User: The target is a BIG2 domain-containing protein from Bacteroidales: MKKLNYLTGIFFLSLLFVACDKKDEPTPKLTMTPSSVEVKISEEATVKVSGGTTPYTVASADTTIATATVTASDVKVAGVKEGQTTITVTDKNKVQGSFTVKVTGEE

The starting minibinder is: QKKKRKLRKILKKMIKQLKEQIDYYIDEFMEAIENGEDGDDVEELLDIILINITSYIKLIKLLAKSIKEDD

In silico complex, binder last:
Amino acid sequence: MKKLNYLTGIFFLSLLFVACDKKDEPTPKLTMTPSSVEVKISEEATVKVSGGTTPYTVASADTTIATATVTASDVKVAGVKEGQTTITVTDKNKVQGSFTVKVTGEE
Amino acid sequence: QKKKRKLRKILKKMIKQLKEQIDYYIDEFMEAIENGEDGDDVEELLDIILINITSYIKLIKLLAKSIKEDD
């Protein structure tokens, strides 16, 4: 008699996981506006962060290419050397977002 | 030469801004301790301070490197 309850419980849990499987896209992420930035060496750009809880922190994957700071919801990015890198922003609750920075040389 | 001077100005501005942010969070941390706030909230403030100090040091190193490459 326990077989029916056992199978029903497993099936119900599996159904819940299937129903939740479409969450790959709606992973909690900070919104970066714009989601990619192109600057020249020695130029500055600003990216707006939304969808998170302040305060934010920011990190550059390669500070020799581009560096960034954040104030309130504004991330300021400076181009250092020609190349491409990623800036990652983390909020109070460890929710993250990122944007790509392409640094170009002279025109 | 003109681009390097522009980069140094931007880096100095970022360093100054970051120093002001660090000072702000240190004040918040000290106030939280004085008010006997929850230990988790105090530790969170300390984590923010440490991250900002790390960024501050990286920016200073970058500025120093820019000056060194003047020649």

Model: All structures and outcomes here are computed, with effects drawn from a prediction model's interface score and none confirmed by experiment.

User: What does tryptophan in place of the binder's Ile10 do?

Model: It is predicted to bind far worse. Ile10, in helix 1, rests against the target's strand residues Ser42, Glu43 and Glu44. With tryptophan no reliable pose emerges, perhaps because the ring is too bulky there.

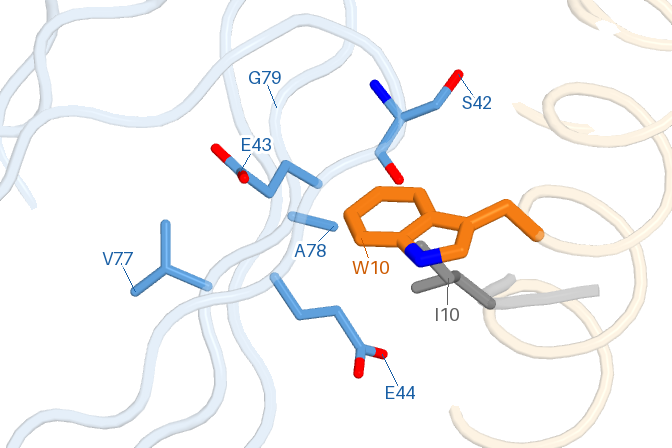
Tryptophan (orange) in place of Ile10 (gray), near the target's Ser42, Glu43 and Glu44 (blue). These views use one predicted model apiece and draw its polar contacts as dashes; the text follows the consensus of the predictions, so the two can differ.

User: What about arginine in place of Lys3, alanine in place of Leu7 and methionine in place of Gln21?

Model: That is far inferior by the score, and the pose becomes uncertain. In the incumbent, Lys3 and Leu7 touch target Ser42, while Gln21 hydrogen-bonds to target Val70 and Thr71. Alanine offers less packing and methionine lacks the amide, but blame cannot be assigned.

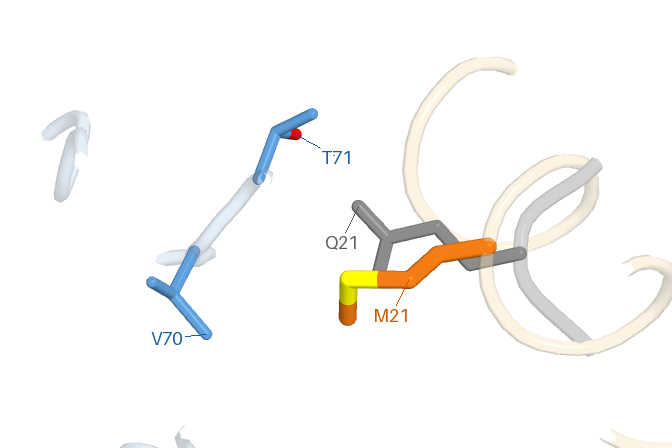
Methionine in place of Gln21, overlaid on the earlier pose beside target Val70 and Thr71.

User: And valine in place of Lys13, threonine in place of Ile51 and tyrosine in place of Lys58?

Model: The round is predicted to be damaging, leaving no dependable pose. Valine cannot keep Lys13's salt bridge to target Glu44, and threonine offers target Thr57 less nonpolar surface than Ile51. Lys58 only grazes target Thr63. Any of these edits could matter.

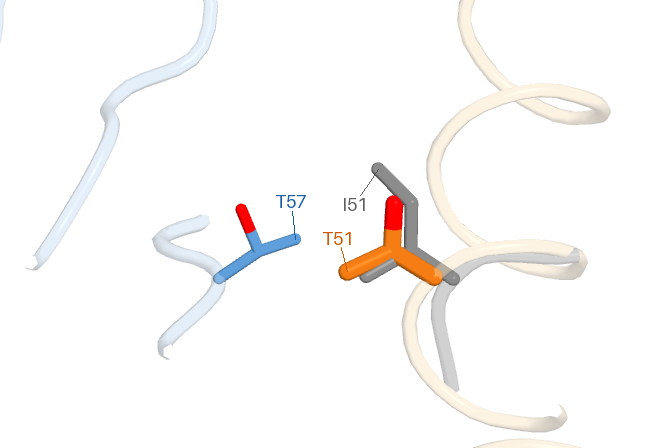
Threonine in place of Ile51, beside target Thr57.

User: How does glutamate in place of Gln17 fare?

Model: It is predicted to be tolerated, without gain, so the incumbent stays. This helix 1 position trades a hydrogen bond to target Thr71 for a salt bridge to target Lys76, apparently an even exchange.

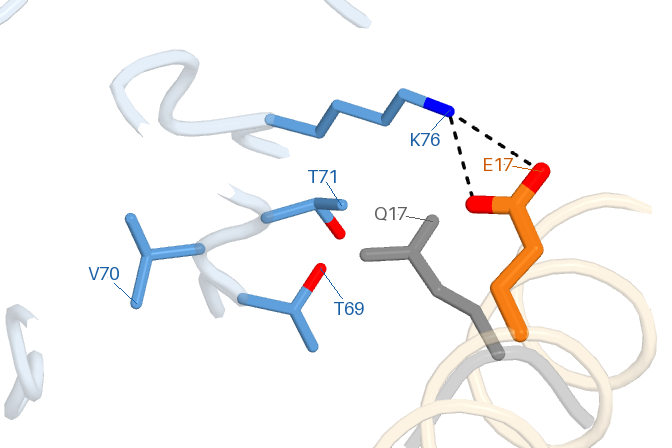
Glutamate in place of Gln17, near target Thr71 and Lys76.

User: Arginine in place of Lys13?

Model: This is predicted to bind better and becomes the incumbent. The salt bridge to target Glu44 persists, and arginine's broad charged group may suit the carboxylate better. Elsewhere, Met14 loses target Val77 and Gln21 loses its bond to target Thr71, so contacts alone don't explain the gain.

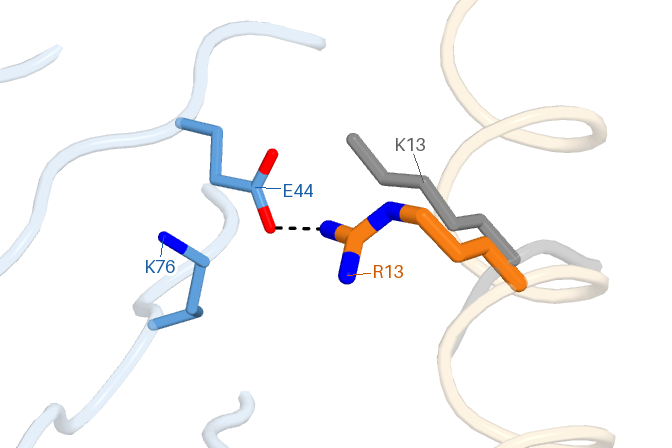
Arginine in place of Lys13, near target Glu44 and Lys76.

User: Next, glutamine in place of Met14 and glutamate in place of Asp41?

Model: The pair is superior by the score and carries forward. Met14 lies against target Thr69 and Ala78; glutamine keeps Thr69 and hydrogen-bonds to Thr67, plausibly suiting this hydroxyl-rich strand. In helix 2, the longer Glu41 just reaches target Lys92, where aspartate has no steady partner. Salt bridges also appear from binder Lys6 to target Glu43 and binder Asp47 to target Lys94. Neither edit is isolated.

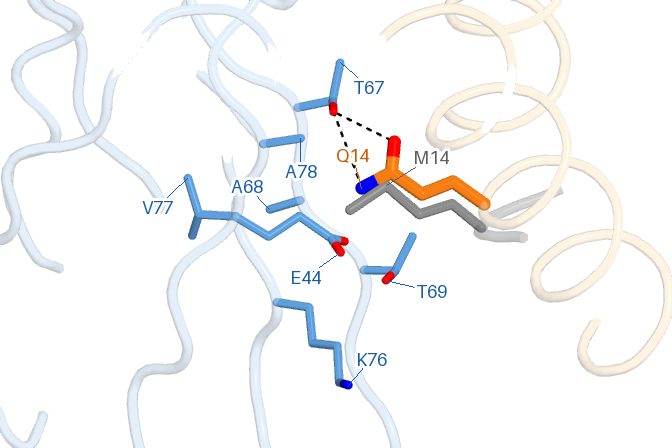
Glutamine in place of Met14, near target Thr67, Thr69 and Ala78.

User: What follows from alanine in place of Leu11 and phenylalanine in place of Gln17?

Model: Predicted binding is worse. Alanine loses Leu11's faint contact with target Thr67. Phenylalanine exchanges hydrogen bonds to the target's Thr69, Val70 and Thr71 for packing on Val58, Thr69 and Val70. The pose shifts and binder Lys6 loses its salt bridge, so the new packing may not repay the polar losses.

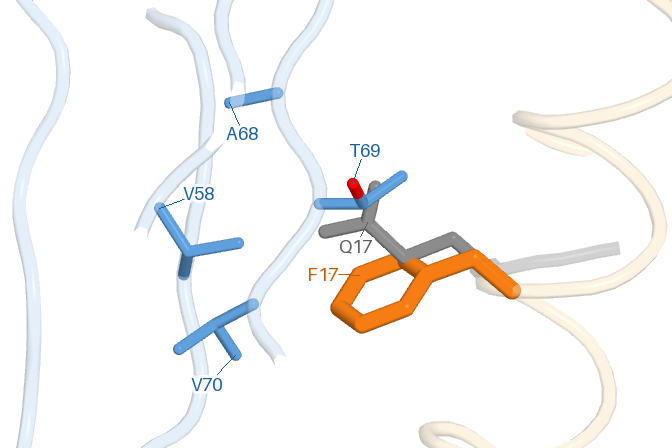
Phenylalanine in place of Gln17, near target Val58, Thr69 and Val70, with the old binder overlaid on the new pose.

User: In helix 2, what about alanine in place of Glu44, valine in place of Leu59 and valine in place of Leu62?

Model: Together they are predicted to be advantageous, giving a new incumbent. Alanine gives up a contact with target Lys92. The valines keep the leucines' partners: target Thr67 for position 59, and loop residues Thr63 and Val80 for 62. Shorter side chains may let the binder settle closer, since its Gln17 gains packing on target Thr69 and its Ile48 on target Pro55.

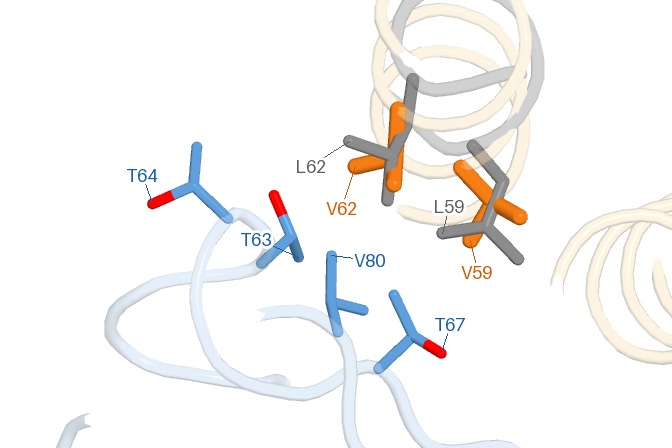
Valines in place of Leu59 and Leu62, near target Thr63, Thr67 and Val80.

User: Methionine in place of Leu7, with valine in place of Leu18?

Model: That is predicted to bind far worse. Both helix 1 positions keep their target partners, Ser42 and Val80 for 7 and Thr69 for 18. Binder Lys6 and Gln17 lose some packing, but that hardly explains so large a drop.

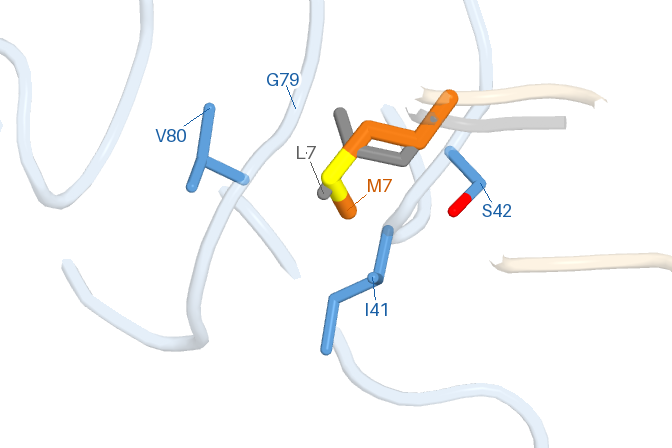
Methionine in place of Leu7, near target Ser42 and Val80.

User: What does valine in place of Ile48 do?

Model: It is inferior by the score. Ile48, in helix 2, spans target Pro55 and Thr57, whereas valine touches only Thr57. The missing carbon seems necessary to reach the loop proline.

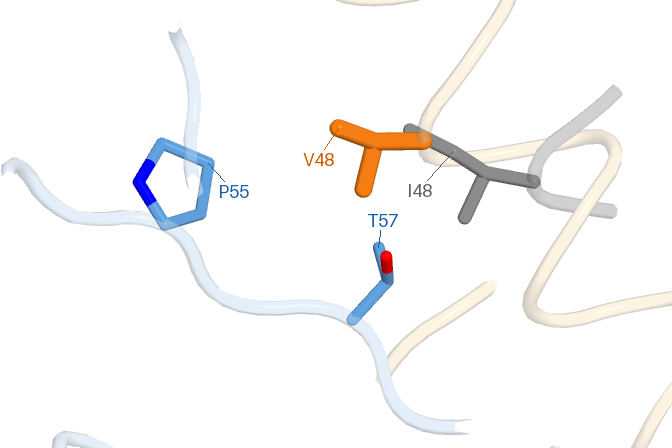
Valine in place of Ile48, near target Pro55 and Thr57.

User: How about methionine in place of Ile10, isoleucine in place of Leu18 and alanine in place of Ser55?

Model: The combination is predicted to be severely damaging. Position 10 moves from target Glu44 to Ser42 and Glu43, position 18 still meets target Thr69, and position 55 loses a light touch on target Val58. The cause is unclear, though both this round and the one with Val18 put a beta-branched residue at 18.

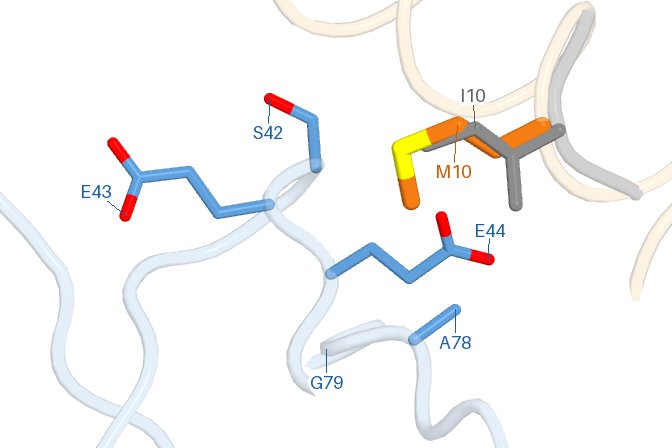
Methionine in place of Ile10, near target Ser42, Glu43 and Glu44.

User: Serine in place of Lys58?

Model: Predicted binding is about the same, and the edit is not kept. Serine still meets target Thr63, suggesting that lysine's length and charge add little in this incumbent.

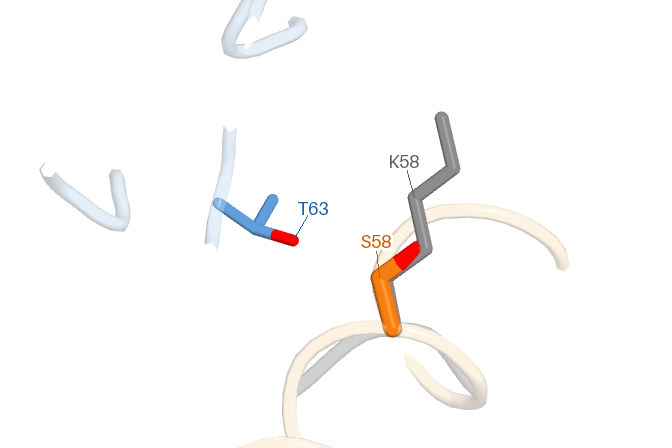
Serine in place of Lys58, beside target Thr63.

User: And arginine in place of Leu11 with methionine in place of Gln14?

Model: This is far inferior by the score, with no trustworthy pose. Methionine cannot reproduce Gln14's hydrogen bond to target Thr67, and arginine puts a long, charged group where leucine brushes that threonine. Earlier designs dock with Met14, which casts suspicion on arginine without proving it responsible.

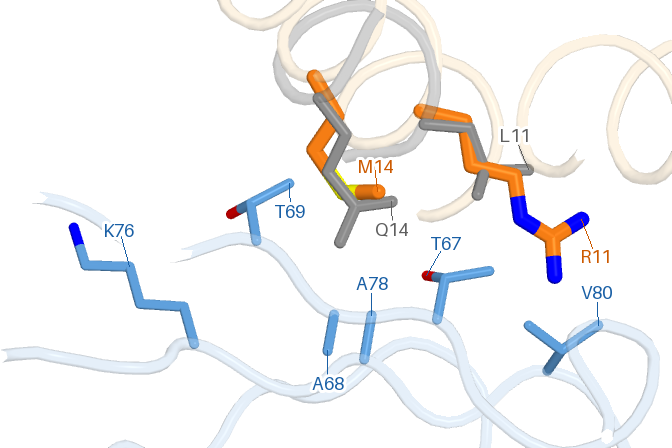
Methionine in place of Gln14 and arginine in place of Leu11, overlaid on the earlier pose near target Thr67 and Thr69.

User: What about isoleucine in place of Gln14 and asparagine in place of Gln21?

Model: They are predicted to bind far worse. Isoleucine loses the bond to target Thr67 and only skims the surface, while the shorter asparagine loses the bond to target Val70's backbone. Binder Gln17 also loses bonds to target Thr69 and Val70, suggesting that these polar contacts support one another.

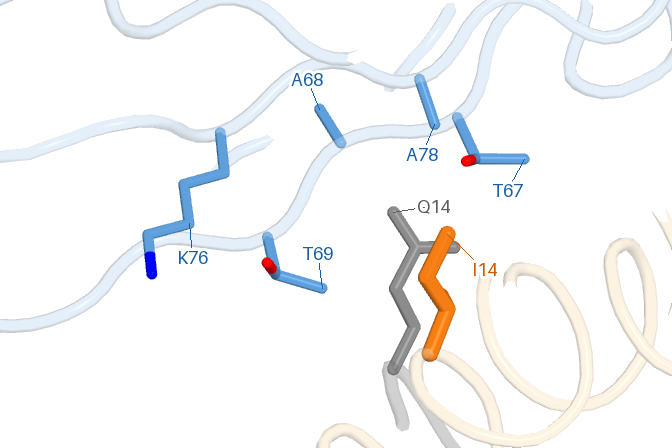
Isoleucine in place of Gln14, near target Thr67, Thr69 and Ala78.

User: Phenylalanine in place of Leu18 and glutamate in place of Ser55?

Model: These are predicted to be advantageous, and both are kept. Phenylalanine covers target Thr69, as leucine does. Where serine only brushes target Val58, glutamate lies against Ala59 and hydrogen-bonds to Ser60's backbone, which binder Lys58 now bonds to as well. That anchoring may help helix 2, although the ring could also contribute.

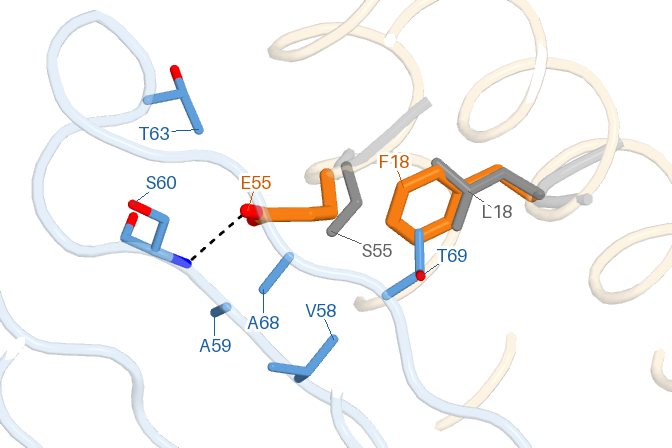
Glutamate in place of Ser55 and phenylalanine in place of Leu18, near target Ala59, Ser60 and Thr69.

User: Methionine in place of Arg5?

Model: The edit is neutral by the score, so the incumbent stands. Neither side chain at this helix 1 position makes steady contact with the target.

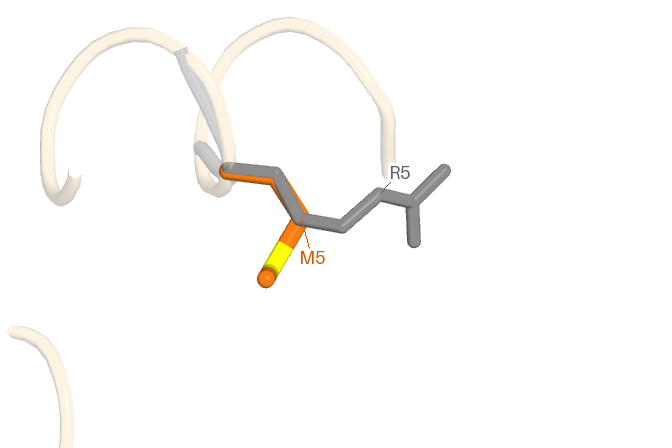
Methionine in place of Arg5, with no target residue close enough to draw.

User: Which design is best overall, and what does this target want?

Model: The incumbent, carrying Arg13, Gln14, Phe18, Glu41, Ala44, Glu55, Val59 and Val62, has a confident modelled interface and is predicted to bind far better than the start: QKKKRKLRKILKRQIKQFKEQIDYYIDEFMEAIENGEDGDEVEALLDIILINITEYIKVIKVLAKSIKEDD

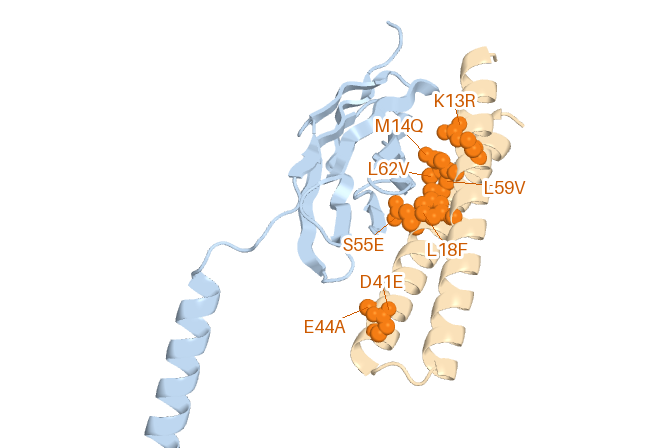
The final complex, with the target pale blue, the binder pale orange and the changed side chains as orange spheres.

The predictions favor two helices that mix close packing with polar contacts across threonine-rich strands. On helix 1, they favor Leu7 and Ile10 near target Ser42, arginine at 13 facing target Glu44, glutamines at 14 and 17 bonding to the target's Thr67 to Thr71 stretch, and Phe18 over target Thr69.

On helix 2, they favor isoleucines at 48 and 51 against the target's Pro55 and Thr57 patch, glutamate at 55 reaching target Ser60's backbone, and compact valines at 59 and 62. The binder's acidic Glu41 and Asp47 pair with target Lys92 and Lys94.

The clearest things to avoid are tryptophan at 10 and shortening Ile48. Nonpolar replacements for the glutamines at 14, 17 and 21, and beta-branching at 18, also look unfavorable, though that evidence comes only from combined edits.